Side-chain changes in a minibinder against an OmpA-like protein

The target is an OmpA-like domain-containing protein from Alphaproteobacteria, and the sequence shown may be one domain of it. Its binding site consists mostly of loops and mixes acidic, basic and aromatic side chains.

Target sequence: MKFLAVLGLLATASGAATTGAELRFLSCPVYRDTDAGKKSGCWLATDPASGIRYDITTAPTKADWNRAVLVEGRVAANPADNPCGGVVLEAARVSVLDRPCTRHMLPAEGFPGRKFVLPDRNVRPLYASHDLPPKPWVAQNFIIPFDFDSDFITYQLSDYYLDRAVSYALDVRASRVDIMAYAATKPTLVSGERLAEDRAIARSRAERVRDWFTMRGIPLQVVHIRWQDAKVPRPGPETDMLVAPSLRVVDIRITPGA

Starting minibinder, 84 residues: MIRLKKEQYIGITKKDLRKSKMDFIDAAEDAKEEGNLENYLLALALIMLGKQAEKNPKKRVTREDIENIEIDEDDEDIEFIKER

The two are predicted to dock like this:
Amino acid sequence: MKFLAVLGLLATASGAATTGAELRFLSCPVYRDTDAGKKSGCWLATDPASGIRYDITTAPTKADWNRAVLVEGRVAANPADNPCGGVVLEAARVSVLDRPCTRHMLPAEGFPGRKFVLPDRNVRPLYASHDLPPKPWVAQNFIIPFDFDSDFITYQLSDYYLDRAVSYALDVRASRVDIMAYAATKPTLVSGERLAEDRAIARSRAERVRDWFTMRGIPLQVVHIRWQDAKVPRPGPETDMLVAPSLRVVDIRITPGA
Amino acid sequence: MIRLKKEQYIGITKKDLRKSKMDFIDAAEDAKEEGNLENYLLALALIMLGKQAEKNPKKRVTREDIENIEIDEDDEDIEFIKER
Repeated sequence: MKFLAVLGLLATASGAATTGAELRFLSCPVYRDTDAGKKSGCWLATDPASGIRYDITTAPTKADWNRAVLVEGRVAANPADNPCGGVVLEAARVSVLDRPCTRHMLPAEGFPGRKFVLPDRNVRPLYASHDLPPKPWVAQNFIIPFDFDSDFITYQLSDYYLDRAVSYALDVRASRVDIMAYAATKPTLVSGERLAEDRAIARSRAERVRDWFTMRGIPLQVVHIRWQDAKVPRPGPETDMLVAPSLRVVDIRITPGA
Repeated sequence: MIRLKKEQYIGITKKDLRKSKMDFIDAAEDAKEEGNLENYLLALALIMLGKQAEKNPKKRVTREDIENIEIDEDDEDIEFIKER
């Protein structure tokens, strides 16, 4: 084919991260071992298409130095510093994949690392920040985010949103809990690979969420589960306004009792 | 500070435990600093159970699994925890 296609690809803004751009790539993560805070470690991942190394430390799910990751995020507009030696993300999601990687560590190289900071969503007591309206109570919707190819209730993210939903159901003596789980089954090209979730993961998400309700005492007969392929992204705060992560959610509608 | 509760991991697949390995490493470090032997050993147990996902990825963790799993002191993740 003619060199025009190659020239067009080379002329794009490769090599520089665009502020506010959403990115999505597969990588073997790297841990930078700093003295600043062992609990705060530095997680880095290089986008193979651009060669740009990103700081993924703030993602709710930590990378695993023995597994590949899917990185999804948005480049920070004006980061105050460069604590880990990678381009700072204002929104980062890490999904640990079932693909082996060899552990790779970097020395500190003068980077201080990140002090651990509890995310804002986890600073407040869950129930104390959720004021129920007076009667009559209304039906309410909740969105539970999931990592790619996982039905796991992610610590300090999925569990936060799910606990809010369960708390509401208990408080309003829910007469019905409708659970609709989604999977991102449409293949997308990520780092030269076709990436898609198995449809079965949507069912697993629905069943996992149902179990959280029933373990807390919501009667099984009022909990109804469904699952389907995601068709339309619905970015929202539960997925940090990221488009692709919004396809991996469970939607919960809680109908109050009398 | 990461505090683990055994009951939260019963019924979770070993594949999903593996996805949280680095959180368990952090929890082990916290427990080590606090002198909390029970939480320290729980973190190590969950790490080892997640490694069983290589052979049994969909096997669900039982209480007996957590209580009986042997810690491989030569494992690279366990060595990392012990060195820190």

All structures and binding outcomes here are computed rather than measured. Each trial is made from the best design so far and compared with it.

1. Binder Lys21, in helix 1, forms a salt bridge with target Asp64 and a hydrogen bond with target Asn66. Binder Glu33, in the same helix, has no steady contact. Do K21R and E33Q together compromise binding?

Result: Yes, predicted binding is weaker, and neither change is kept. Arg21 holds both of the lysine's partners, but binder Asp77 loses its hydrogen bond to target Trp65. The bulkier arginine may disturb this patch, though its effect cannot be separated from that of E33Q.

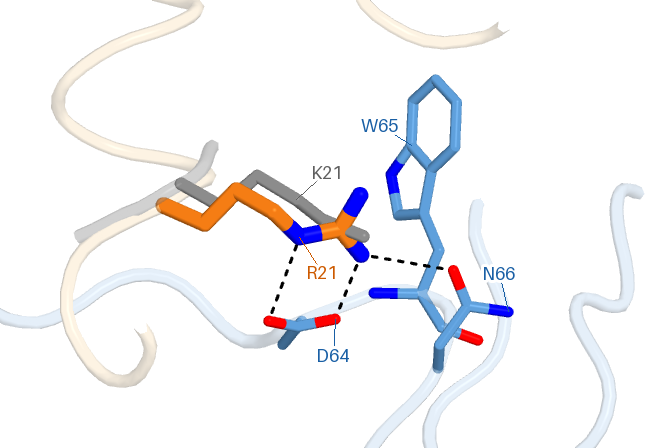
K21R beside target Asp64, Trp65 and Asn66, with the old side chain in gray, the new one in orange and target residues in blue. Each close-up shows one of several predicted models, with close polar atoms joined by dashes; the text follows the consensus of the predictions, so the two can differ.

2. K21L puts leucine in place of the same binder lysine, the partner of target Asp64 and Asn66. Would dropping this variant mean missing a better binder?

Result: No, predicted binding declines, so Lys21 stays. Leu21 only grazes target Asp64. Binder Arg18 shifts its salt bridge from target Asp98 to Asp64, and binder Asp26 stops packing against target Lys62. Leucine offers neither charge nor a hydrogen-bonding side chain, which probably explains the decline.

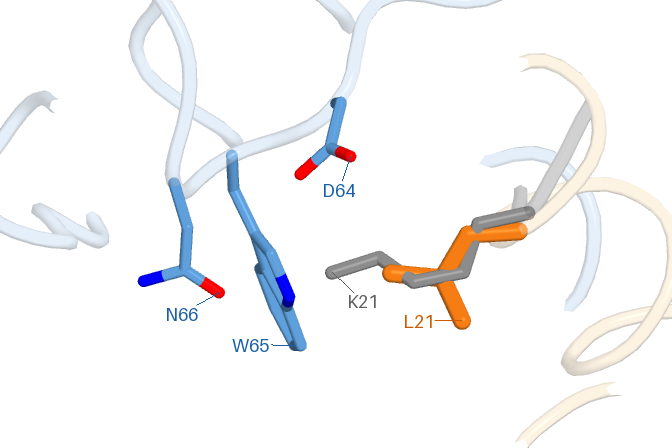
K21L with target Asp64, Trp65 and Asn66.

3. Binder Arg18, in helix 1, pairs with target Asp98 and lies against target Arg67 despite their like charges. Up, down or flat: how does R18F affect binding?

Result: Down, in the prediction, and Arg18 is retained. Phe18 still rests against target Arg67 but cannot pair with Asp98. Binder Glu54 also loses its salt bridge to target Arg67, and binder Lys19 its contact with target Val96. These losses seem to outweigh any relief from charge repulsion.

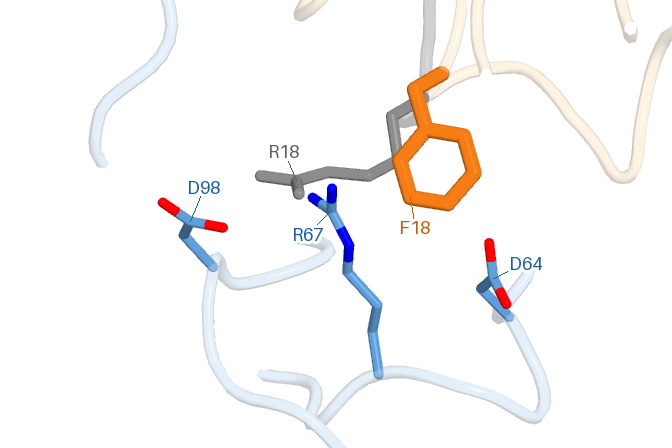
R18F with target Asp64, Arg67 and Asp98.

4. K21H replaces the binder lysine that reaches target Asp64 and Asn66 with histidine. Would this variant be preferred over the best design so far?

Result: No, it is predicted to bind far worse and is set aside. The variant has no reliable placement on the target, so its contacts cannot be read. Histidine is shorter than lysine and mostly uncharged at neutral pH, which may make it a poor partner for target Asp64.

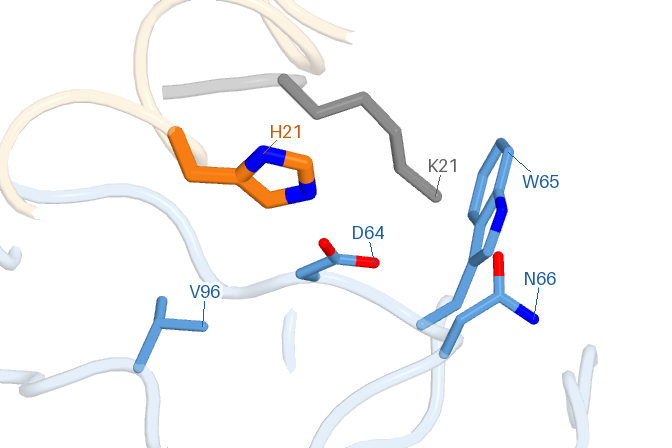
K21H laid onto the earlier design's pose, with target Asp64, Trp65, Asn66 and Val96.

5. Binder Glu76, in helix 4, lightly brushes target Trp65, Asn66 and Arg103. Does E76W make a better binder?

Result: No, a far worse one by prediction, so Glu76 remains. No trustworthy arrangement of the complex emerges. The large ring may not fit here, or the negative charge near target Arg103 may matter more than such light contact suggests.

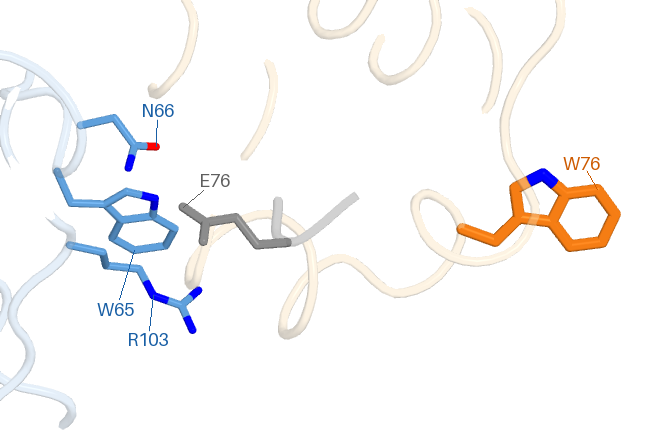
E76W laid onto the earlier design's pose, with target Trp65, Asn66 and Arg103.

6. In helix 1, binder Arg18 contacts target Arg67 and Asp98, while binder Lys21 contacts target Asp64 and Asn66. Do R18Y and K21I together compromise binding?

Result: Yes, predicted binding falls sharply, and both changes are discarded. The binder's position is too uncertain to assign contacts. Removing both positive charges probably leaves the two target aspartates without these partners, in line with the earlier single changes, but each change's share is unknown.

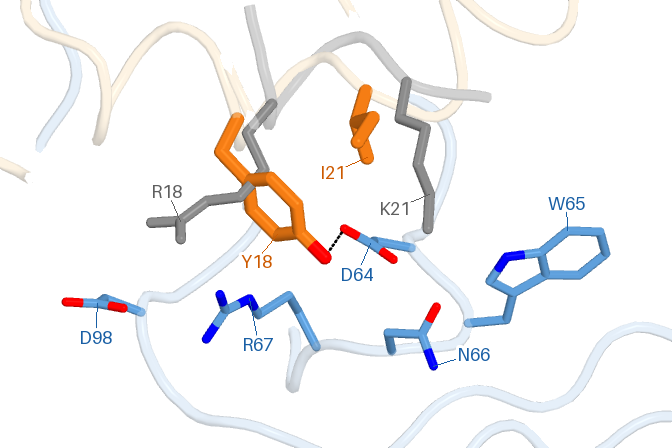
R18Y and K21I with target Asp64, Trp65, Asn66, Arg67 and Asp98.

7. Binder Asp77, in helix 4, makes a hydrogen bond with target Trp65. If D77F were left out, would a better binder be missed?

Result: No, modelled binding drops steeply, so Asp77 stays. The variant cannot be placed with confidence. A phenylalanine side chain cannot replace the aspartate's hydrogen bond, and its bulk may crowd the site. A tryptophan on the target does not always call for an aromatic partner.

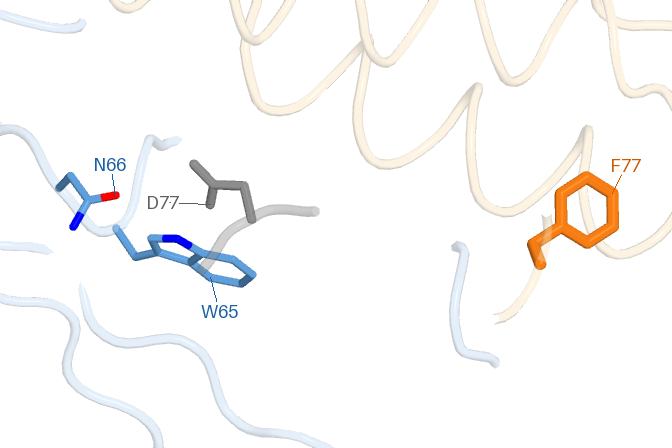
D77F laid onto the earlier design's pose, with target Trp65 and Asn66.

8. Binder Glu29, in helix 1, only skims target Lys38 and Lys39, while binder Phe80, in helix 4, rests against target Trp65. With E29I and F80W together, is binding up, down or flat?

Result: Up, as computed, and this variant becomes the best design so far. Ile29 packs against both target lysines, and Trp80 reaches target Tyr31 and Met105 as well as Trp65. Binder Asp77 gains a salt bridge to target Arg103, while binder Asp26 and Arg84 gain hydrogen bonds to target Ser40 and the Lys38 backbone, respectively. Broader nonpolar contact is a likely reason, although neither change can take the credit alone.

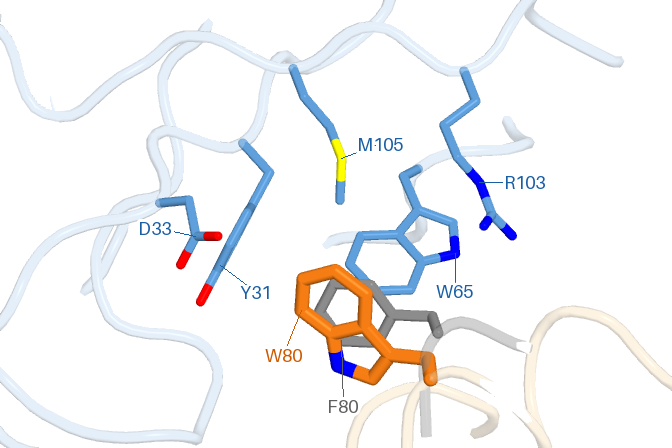
F80W with target Tyr31, Asp33, Trp65, Arg103 and Met105.

9. Binder Asp23, in helix 1, now makes only glancing contact with target Pro60, Lys62 and Tyr155. Would D23F be preferred for engaging the target?

Result: Yes, it is predicted to bind better and is carried forward. Phe23 settles against target Tyr155, although binder Ser20 loses contact with target Phe152. Packing between two rings plausibly offers more than a loosely engaged aspartate does.

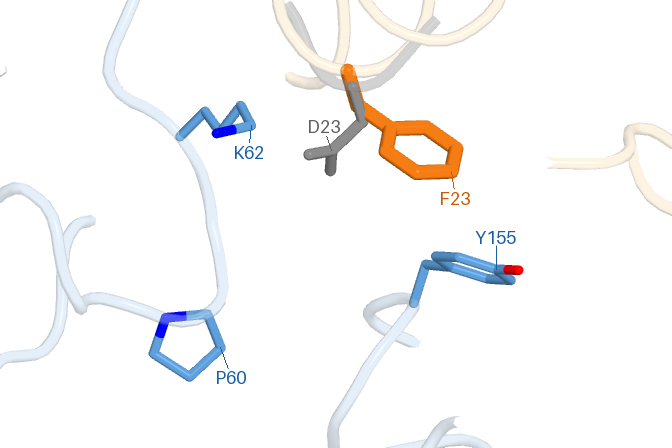
D23F with target Pro60, Lys62 and Tyr155.

10. Binder Trp80, in helix 4, lies against target Tyr31, Trp65 and Met105. Does W80I improve the binder?

Result: No, it is expected to bind worse, so Trp80 stays. Of those three target residues, Ile80 contacts only Trp65. Binder Glu76 stops packing against target Arg103, and binder Asp77 loses its salt bridge to that arginine. Isoleucine is probably too small to span the patch that the broad, flat ring covers.

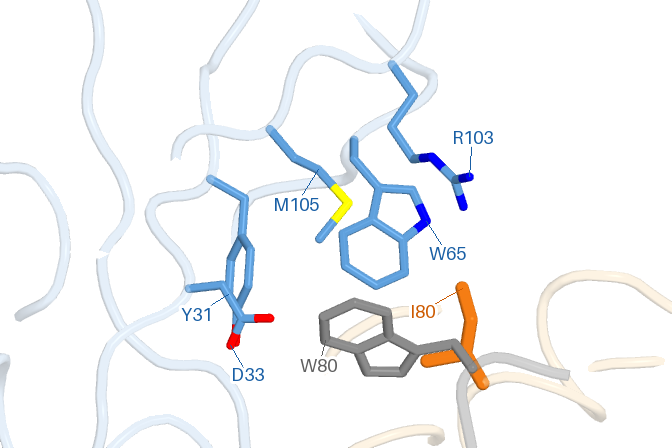
W80I with target Tyr31, Asp33, Trp65, Arg103 and Met105.

11. Binder Tyr9, in a loop, rests on target Phe152, and binder Glu76 now packs against target Arg103 and forms a salt bridge with it. Do Y9R and E76Y compromise binding relative to the best design so far?

Result: Yes, by a large predicted margin, and neither is kept. No dependable structure of the complex is available to explain the fall. Losing the aromatic contact, the salt bridge or both could be responsible. The outcome of E76W makes a ring at binder position 76 suspect, but does not clear Y9R.

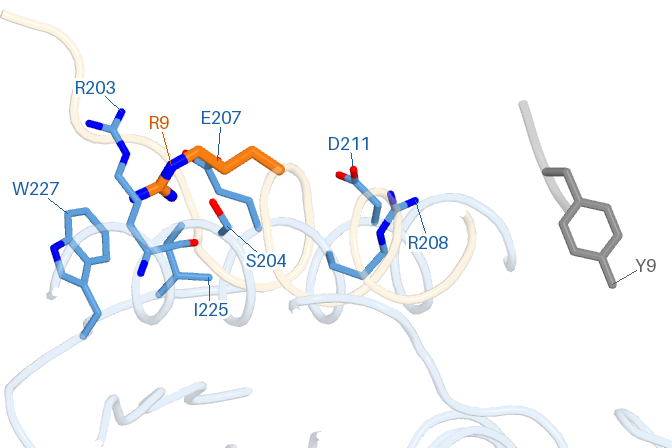
Y9R laid onto the earlier design's pose, with target residues including Arg203, Glu207, Arg208 and Trp227.

12. Binder Trp80 covers target Tyr31, Trp65 and Met105. Binder Arg84, at the chain's end, forms a salt bridge with target Asp33 and meets target Lys38 through packing and hydrogen bonds. Would passing over the pair W80F and R84K mean missing a better binder?

Result: No, predicted binding declines, so Trp80 and Arg84 remain. Phe80 touches the same residues as the tryptophan. Lys84 keeps the salt bridge and its own backbone hydrogen bond to target Lys38, but lacks the arginine's packing and side-chain hydrogen bond there. Binder Met22 and Asp26 also stop packing against target Lys62, while binder Glu76 gains a hydrogen bond to target Asn66. The smaller side chains may fit less snugly, but either change could account for the decline.

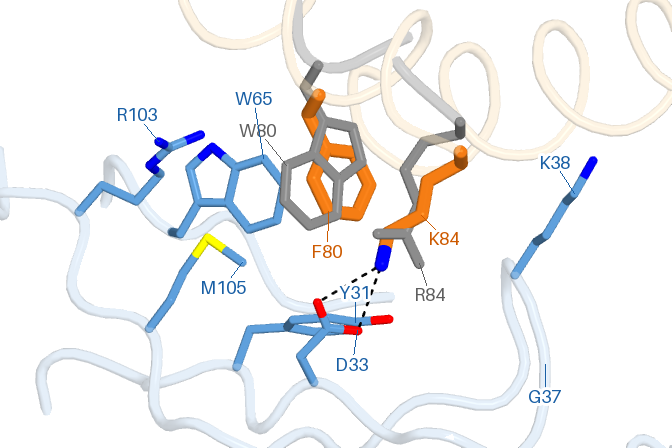
W80F and R84K with target residues including Tyr31, Asp33, Lys38, Trp65 and Met105.

13. Binder Arg60, in a loop, sits near another positive charge, target Arg208. Up, down or flat: what does R60Y do to binding?

Result: Flat. Predicted binding is about the same, and the change is not adopted. Tyr60 makes no lasting contact with the target. The like-charge pairing disappears, but so does a hydrogen bond from the backbone of binder Gly11 to target Arg208. The two effects may cancel, or both may be minor.

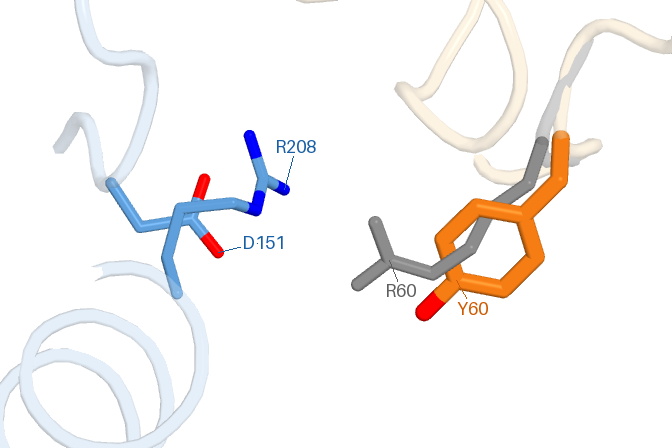
R60Y with target Asp151 and Arg208.

14. Binder Glu33, in helix 1, makes only faint contact with target Lys38. Would E33D be preferred over the best design so far?

Result: Yes, it is predicted to bind better and is kept. The binder's new Asp33 packs against target Lys38 and forms a salt bridge with it. Since the charge is unchanged, the shorter side chain probably helps by holding it in a better position.

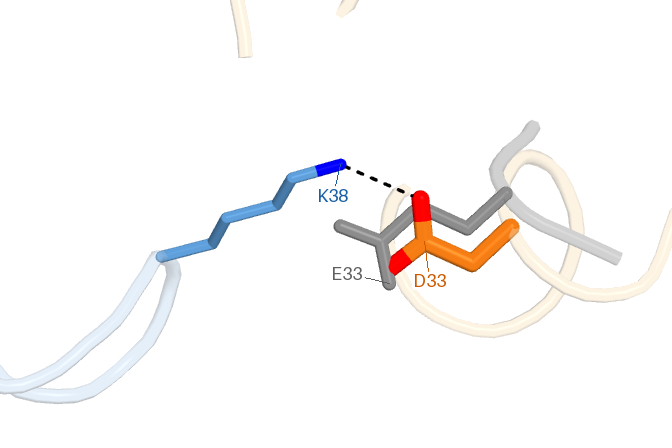
E33D with target Lys38.

The best design overall carries D23F, E29I, E33D and F80W. It is predicted to bind far better than the starting design, and its interface is modelled with confidence.

Final sequence: MIRLKKEQYIGITKKDLRKSKMFFIDAAIDAKDEGNLENYLLALALIMLGKQAEKNPKKRVTREDIENIEIDEDDEDIEWIKER

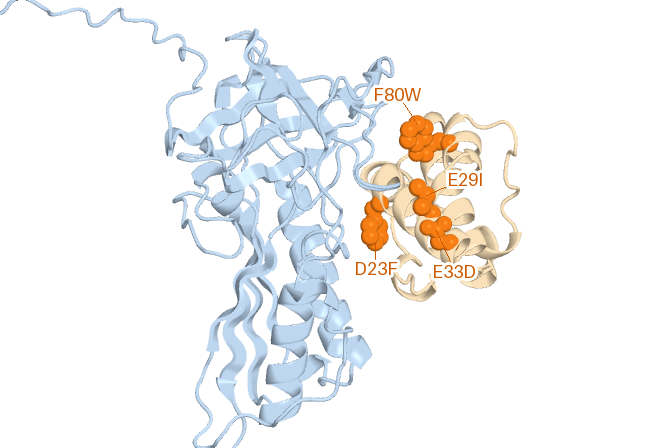
The whole final complex, with the target in pale blue, the binder in pale orange and side chains that differ from the start as orange spheres.

The predictions favor a binder that meets this target mainly through helices 1 and 4, matching its charges patch by patch. In helix 1, positive Arg18 and Lys21 pair with target Asp98 and Asp64, and no variant replacing either does as well. Farther along, binder Asp26, Asp30 and Asp33 pair with target Lys62, Lys39 and Lys38, with the shorter acid preferred at position 33. In helix 4, acidic Glu76 and Asp77 engage target Arg103, and Asp77 also hydrogen-bonds to target Trp65.

Rings are favored where they find a surface to cover: binder Phe23 against target Tyr155 and Gln156, and binder Trp80 across target Tyr31, Trp65 and Met105. Binder Ile29 and Arg84 add contacts around target Lys38, though neither is tested alone. Binder Met22 lies against target Trp43 and the loop from Lys62 to Trp65 but, like binder Asp26 and Asp30, is never varied.

The predictions argue against trading the charges at binder positions 18, 21, 76 and 77 for aromatic or nonpolar side chains, and against shrinking position 80. They show no gain from the changes that remove like-charge pairings at binder positions 18 and 60, each of which also costs other contacts.